# Side-chain swaps in an antibody Fv against a rice acyl-CoA-binding domain

The binder covered a mostly helical surface on the ACB domain of acyl-CoA-binding domain-containing protein 3 from Oryza sativa subsp. japonica. Lysine and arginine lay among hydrophobic side chains there, beside a loop carrying isoleucine and phenylalanine.

Target sequence: LQEDFEEYAEKVKTLPESTSNEDKLILYGLYKQATVGDVNTSRPGIFAQRDRAKWDAWKAVEGKSKEEAMSDYITKVKQLQEEAAA

Starting Fv: VH: EVQLVESGGGLVQPGGSLRLSCAASGFTFDFYETNWVRQAPGKGLEWVGEISDFLGSITTHYAESVKGRFTISRDDSKNSLYLQMNSLKTEDTAVYYCARIEWEIGFDFGFVQVSLPWGQGTTVTVSS VL: DIVMTQTPLSLSVTPGQPASISCKSSQSLLNEDGKNDLNWVLQKPGQSPQRLIYEATKRDSGVPDRFSGSGSGTDFTLKISRVEAEDVGVYYCMQIDSILTFGQGTKLEIK

The predicted pose of the binder on its target:
């Protein structure tokens, strides 16, 4: 699982640049959950809106095991690859 | 490309009110910050306030000099932002610009500043 | 608020000569992505401001390569290698790390 996750973390770079901001934030949240675990910082201050968007994406997957987050990340990348090939 | 057009400027007496509009076209609504910036005659640029929208997470902020007197709102059906200005003072005399920062996020999860269009400005004169 | 301090406030330059403008911020503009949240904008006479440089060093589309930005953290510089008549206007550094703040502006004139 770990090797597959690392492989797909590299393969994500092959997705088209037109991939939505929302999908990229979903991938970010899963990546952080897979590598760090549950969100472990306070929500960034109201003036740090870019950092807040990333934090919120990580918070949204709080509670997934690292293994579950790795599996979901791989699945999401594959789904986006299939959508790009269509 | 994103285009911004301000309107609603004019002459008003101290204590009066005025509502400015910033009409936007040619952009997505994913990640952006729209700012009101003013320039008094012969002076530099001064930030007035902002409205940010990151996937529906909306916040507003105001400069201390206008807090409590100015309010930013938006009307998504008209793709417009408004600056409601109350209790106007002579020092509010300026050209008012709207300026929008548009953001994308990369696969390295870094933000990229895609564009920063400015409108042409609308003039507000507060005078007796 | 992040205070932006620009020097000089006025420049008078012979055409073809270089110009340099300094901008200092009261706190680091290097963000969590490793990028500097510093823009340079130019306001030509009678016009709206327009972005010239973003991320401290990147030229906006259509900006001549005689314009270059450098610096990181709190100290930034805009250089014009050979000033032309069309470069006349007021140059502002502006930070976008937090609420927008601007330097005082540098008026560039041809001597």
């Amino acid at each position: 699982l770990q090797e597959d996750f690392e492989e797909y973390a590299e393969k994500v770079k092959t997705l088209p640049e037109s991939t939505s901001n929302e999908d990229k934030l979903i991938l970010y949240g899963l990546y952080k959950q897979a590598t760090v675990g549950d969100v472990n910082t306070s929500r960034p201050g109201i003036f740090a809106q870019r950092d807040r968007a990333k934090w919120d994406a990580w918070k949204a997957v709080e509670g997934k095991s690292k293994e579950e987050a790795m599996s979901d990340y791989i699945t999401k990348v594959k789904q986006l690859q299939e959508e790009a090939a269509a | 490309e994103v285009q911004l057009v301000e309107s609603g400027g004019g002459l008003v007496q101290p204590g009066g009110s005025l509502r400015l509009s910033c009409a936007a076209s040619g952009f997505t609504f994913d990640f952006y910050e729209t700012n009101w910036v003013r320039q008094a005659p012969g002076k530099g640029l001064e930030w007035v306030g902002e409205i940010s929208d990151f996937l529906g997470s909306i916040t507003t902020h105001y400069a201390e000099s206008v807090k409590g007197r100015f309010t930013i709102s938006r009307d998504d059906s008209k793709n417009s932002l408004y600056l409601q200005m109350n209790s106007l003072k002579t020092e509010d005399t300026a050209v008012y610009y709207c300026a929008r920062i548009e953001w994308e996020i990369g696969f390295d999860f870094g933000f990229v500043q895609v564009s920063l269009p400015w409108g042409q400005g609308t003039t507000v004169t507060v005078s007796s | 608020d992040i205070v932006m301090t620009q020097t000089p406030l006025s420049l008078s330059v012979t055409p073809g000569q270089p110009a340099s403008i300094s901008c200092k911020s009261s706190q680091s503009l290097l963000n969590e992505d490793g990028k500097n949240d510093l823009n340079w904008v130019l306001q030509k006479p009678g016009q709206s401001p327009q972005r010239l440089i973003y991320e401290a060093t990147k030229r906006d589309s259509g900006v001549p390569d005689r314009f270059s930005g450098s610096g990181s953290g709190t100290d930034f510089t805009l250089k014009i290698s050979r000033v032309e008549a069309e470069d006349v206007g007021v140059y502002y550094c502006m930070q976008i790390d937090s609420i927008l703040t601007f330097g005082q502006g540098t008026k560039l004139e041809i001597k």

All structures and binding effects here were computed, and experiments would be needed to confirm them. Numbering is sequential along each chain. Binder residues are marked heavy or light, and unmarked residues belong to the target.

Initially, CDR-H3 laid heavy I105, F107 and F109 across the target's V12–Y31 stretch, while light D33 and D37 formed salt bridges with K54 and R50, respectively. Each mutant was built from and compared with the incumbent, the best design so far.

## Heavy Y32→D, L55→F and V112→I; light N31→S

These four swaps left predicted affinity about the same, and none was kept. In CDR-H2, heavy L55 had touched only E22, whereas the larger phenylalanine also reached N21 and L25, without evident benefit. The other new residues made no steady contact.

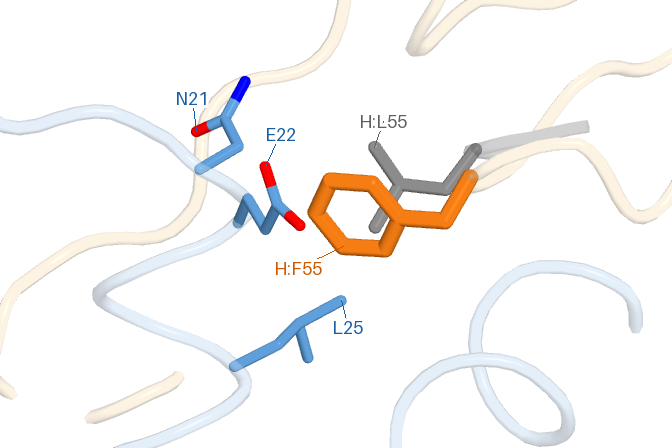
Heavy L55→F is shown with the old side chain in gray, the new one in orange, and target N21, E22 and L25 in blue. Throughout, dashed lines are the polar contacts of just the one model drawn; the text follows the consensus of the predictions, so the two can differ.

## Heavy F31→I, E104→T and I105→V; light D97→L

This mutant was expected to bind about as well as the incumbent, which stayed. Heavy T104 gained a hydrogen bond to N21, but the smaller heavy I31 and V105 lost L25 and K54, respectively, so gains and losses may have cancelled. Light position 97 remained peripheral.

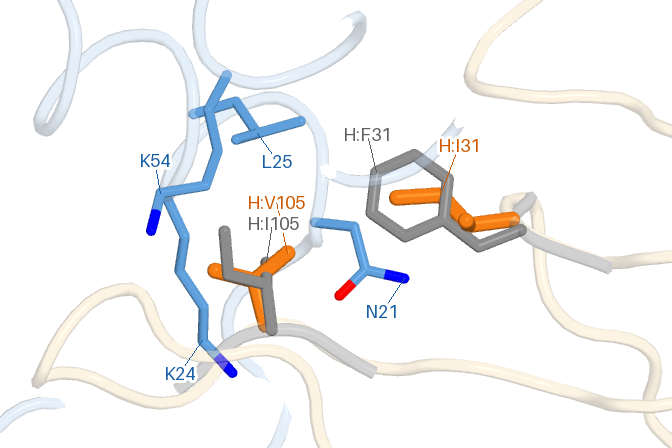
Heavy I105→V and F31→I appear with target N21, K24, L25 and K54.

## Heavy F31→H and T59→L

Predicted affinity was lower with this pair, and it was dropped. Heavy F31 in CDR-H1 had rested against N21 and L25, while the more polar histidine only grazed E22. Heavy L59 kept threonine's contacts with I46 and Q49. Lost hydrophobic packing was a plausible cause, although neither swap was tested alone.

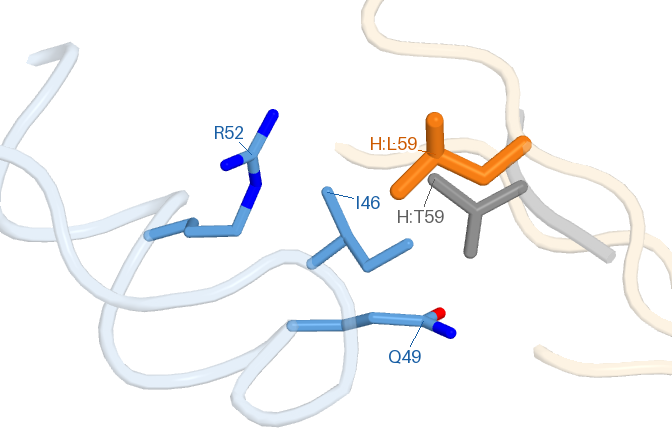
Heavy T59→L is drawn beside target I46, Q49 and R52.

## Heavy F31→L, I105→V, G106→D and F107→L

These swaps made no appreciable difference to predicted binding and were set aside. Heavy L107 retained L15 and K24 but exchanged V12 and T19 for K13, while heavy L31 lost L25 and heavy D106 hardly met the target. Heavy V105 preserved the backbone hydrogen bonds to N21 and K24, which may explain why shortening it was tolerated.

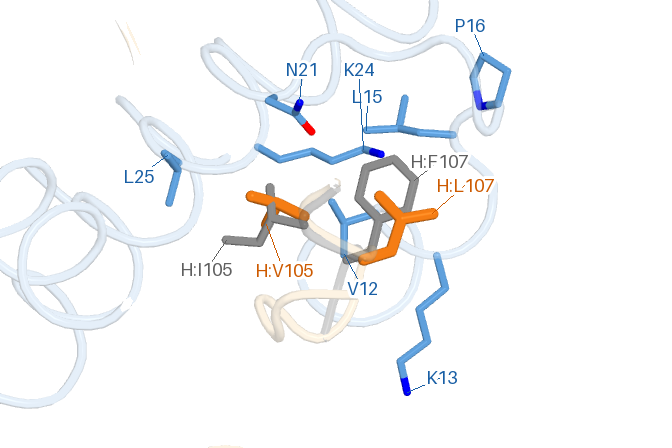
Heavy I105→V and F107→L are shown among target V12, K13, L15, N21, K24 and L25.

## Heavy S57→T, E104→Y and I105→W; light S98→I

The mutant was predicted to bind far more weakly and was discarded. It could not be placed reliably on the target, so its contacts were unknown. Of the replaced residues, only heavy I105 had been closely engaged, suggesting that tryptophan was too bulky for its place among N21, K24, L25 and K54.

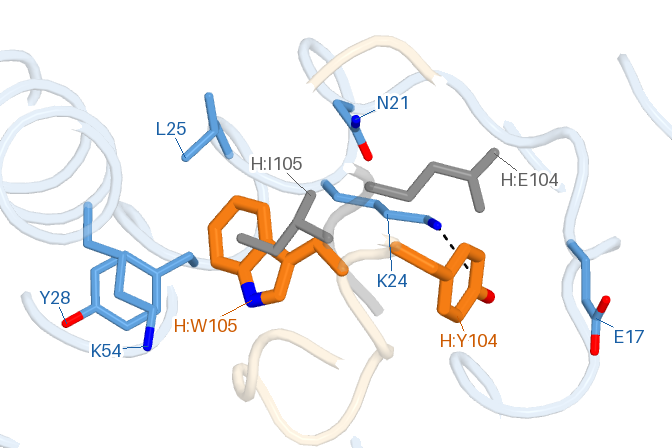
Heavy I105→W and E104→Y appear with target E17, N21, K24, L25, Y28 and K54.

## Heavy I105→V, G106→T and F107→L; light K35→S

Predicted affinity was essentially level, leaving the incumbent in place. Heavy V105 again held its backbone bonds, and heavy L107 lay against L15 and K24. Heavy T106 only brushed K24, and light position 35 had no steady contact before or after. The light D33 salt bridge to K54 disappeared without a net penalty.

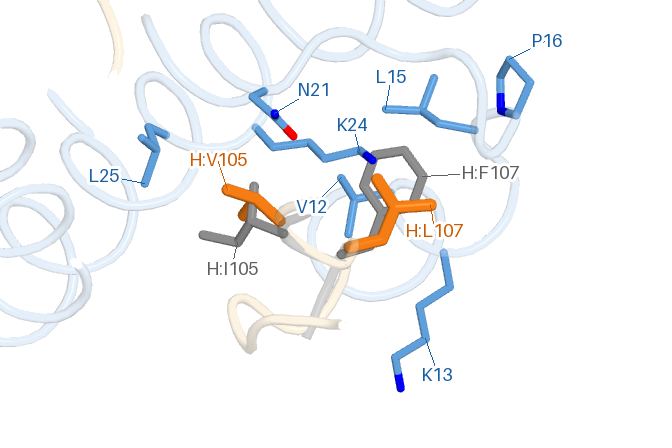
Target V12, K13, L15, N21, K24 and L25 are drawn around heavy I105→V and F107→L.

## Light D97→L and S98→R

With these CDR-L3 swaps, the Fv was predicted to bind slightly more tightly and became the incumbent. Light S98 had scarcely reached F47, whereas arginine, whose long side chain can lie along an aromatic ring, packed against it. Light L97 stayed marginal, and light E32 came against D51. The added F47 contact may have supplied the small gain.

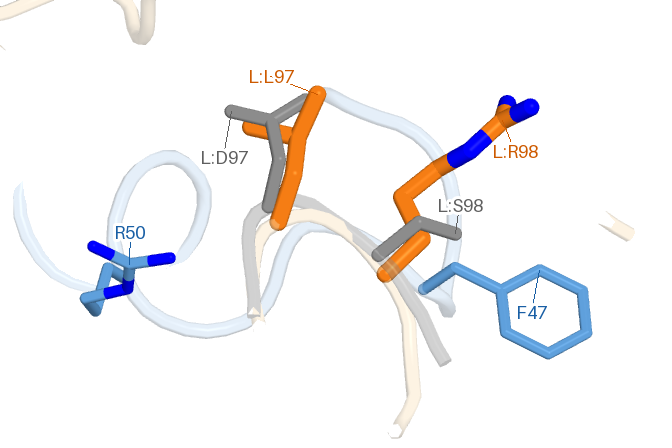
Light D97→L and S98→R are shown with target F47 and R50.

## Heavy I105→W, F107→W and F109→K; light R98→Y

A much weaker binder was expected from this set, which was rejected. Heavy F109 had contacted L27, Y28 and Y31 and made a backbone hydrogen bond to K54; lysine kept none of this. Heavy W105 lost the backbone bonds to N21 and K24, and the pose shifted. Heavy W107 and light Y98 reached additional residues, apparently too little to offset a charge at a hydrophobic site and extra bulk in the loop.

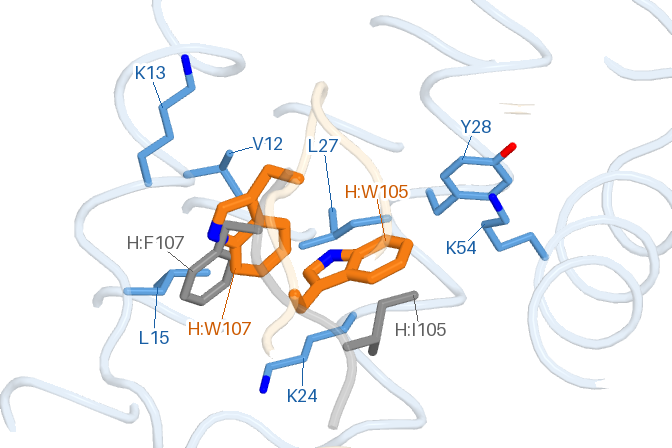
Heavy F107→W and I105→W appear among target V12, K13, L15, K24, L27, Y28 and K54.

## Heavy I105→V and F107→L; light E32→S and I96→V

Predicted affinity was comparable to the incumbent's, and the swaps were not retained. In CDR-L1, light E32 had placed a negative charge near D51, whereas serine hydrogen-bonded to it. Heavy V105 and light V96 kept their backbone bonds, and heavy L107 again traded V12 and T19 for K13. Packing lost elsewhere on E22, I46 and A53 may have offset the relieved repulsion.

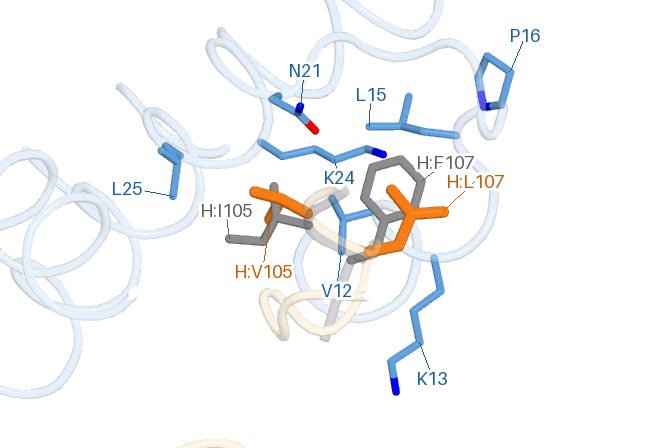
Heavy I105→V and F107→L are drawn with target V12, K13, L15, N21, K24 and L25.

## Heavy E104→T; light N31→E, E32→N and R98→W

This combination had lower predicted affinity and was not kept. Heavy T104 hydrogen-bonded to N21 and K24, light E31 formed a salt bridge with R50, and light W98 still met F47, while light N32 left D51. These mostly favorable contacts did not explain the decline, though packing lost elsewhere on I46 may have contributed.

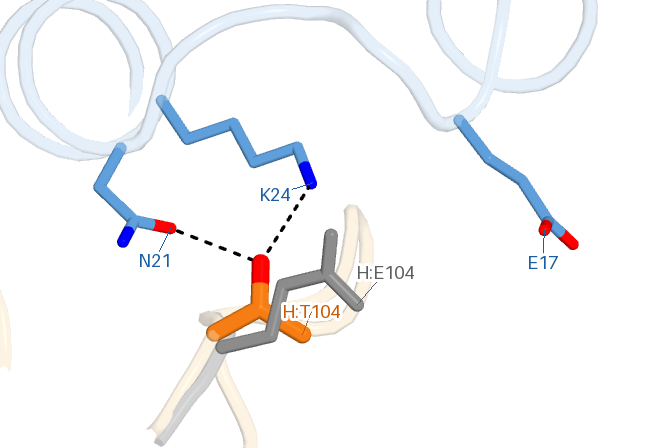
Heavy E104→T is shown beside target E17, N21 and K24.

## Heavy F31→L, E104→T and F107→L; light E32→S

This mutant was expected to be a stronger binder and became the incumbent. Heavy E104 had only skimmed the target, whereas threonine hydrogen-bonded to N21, and light S32 replaced the like-charge approach to D51 with a hydrogen bond. Heavy L31 kept N21, and heavy L107 rested on K13 and L15. Exchanging both glutamates for small hydroxyl side chains plausibly helped, but all four swaps had appeared earlier in mutants that gained nothing, so none could be credited alone.

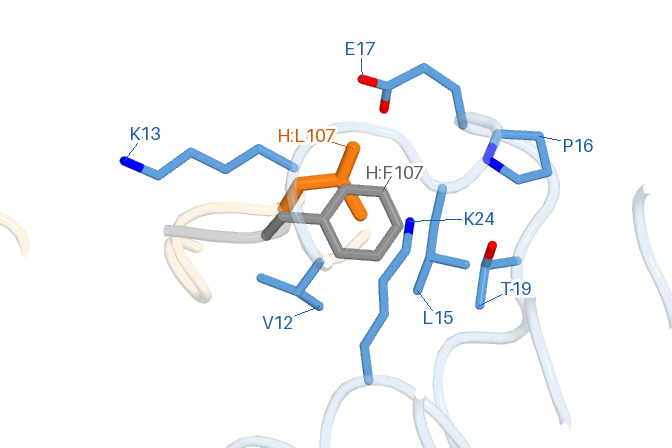
Heavy F107→L appears among target V12, K13, L15, T19 and K24.

## Heavy I105→V, G106→T and G110→K; light I99→L

Predicted affinity was slightly higher, and all four swaps were carried forward. Heavy V105 kept both backbone bonds but no longer packed against N21, heavy T106 and K110 stayed as marginal as the glycines they replaced, and light L99 still lay on F47. Heavy L107 regained K24, but the contacts otherwise offered little explanation.

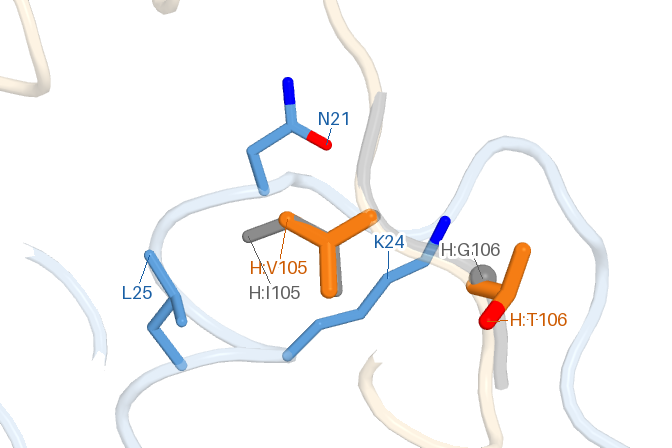
Heavy I105→V and G106→T are shown with target N21, K24 and L25.

## Heavy F54→P and L55→V; light T57→S and I96→V

The Fv was predicted to bind far more weakly, so the incumbent stood. Heavy F54 had lain against Q49 and R50, whereas proline merely grazed R43, and heavy V55 left E22 for R43 and D56. Light S57 made no steady contact, and light V96 kept its backbone bond to R50. Losing the aromatic ring and constraining the backbone with proline may have displaced CDR-H2.

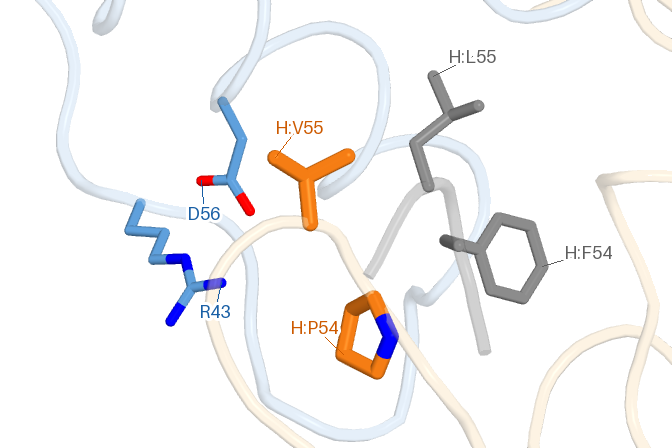
Heavy L55→V and F54→P appear with target R43 and D56, with the old binder laid onto the new pose.

## Heavy L55→K; light I99→W

A weaker binder was expected from this pair, and it was dropped. Heavy L55 had packed against E22, but lysine only brushed E22 and L25 and formed no salt bridge. Light W99 added I46 to its F47 contact, while framework residue heavy H61 lost F47. Either the lost leucine packing or crowding by tryptophan could have been responsible.

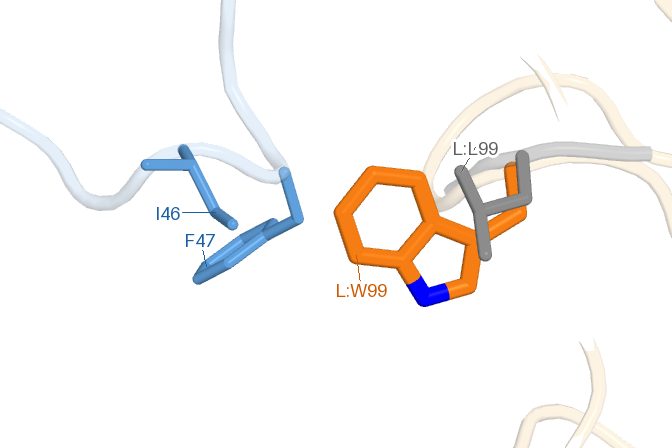
Light I99→W is drawn beside target I46 and F47.

## The final design and the target's preferences

The best design carried heavy F31→L, E104→T, I105→V, G106→T, F107→L and G110→K with light E32→S, D97→L, S98→R and I99→L. Its interface was modelled with confidence, and it was predicted to bind far more tightly than the starting Fv.

Final Fv: VH: EVQLVESGGGLVQPGGSLRLSCAASGFTFDLYETNWVRQAPGKGLEWVGEISDFLGSITTHYAESVKGRFTISRDDSKNSLYLQMNSLKTEDTAVYYCARIEWTVTLDFKFVQVSLPWGQGTTVTVSS VL: DIVMTQTPLSLSVTPGQPASISCKSSQSLLNSDGKNDLNWVLQKPGQSPQRLIYEATKRDSGVPDRFSGSGSGTDFTLKISRVEAEDVGVYYCMQILRLLTFGQGTKLEIK

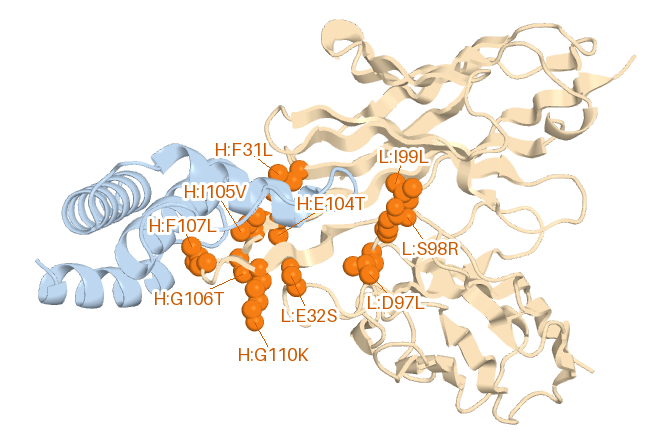
The whole final complex is shown with the target in pale blue, the binder in pale orange, and the side chains that differ from the start as orange spheres.

The predictions favored a hydrophobic CDR-H3 face: valine or isoleucine at heavy 105 with backbone bonds to N21 and K24, leucine or phenylalanine at heavy 107 against L15, and phenylalanine at heavy 109 against L27 and Y28. Nonpolar residues at heavy 31 and 55 covered N21 and E22. Aromatic heavy F54, W103 and F111 surrounded R50, and acidic light D37 and D33 paired with R50 and K54, although of these only heavy F54 was varied.

Small hydroxyl side chains at heavy 104 and light 32 were favored in combination, bonding to N21 and D51, while light R98 and an aliphatic light 99 suited F47. The predictions argued most strongly against mutants with tryptophan at heavy 105, lysine at heavy 109 or proline at heavy 54, and less strongly against those with histidine at heavy 31, lysine at heavy 55 or tryptophan at light 98 or 99. Each of these preferences was inferred from grouped swaps.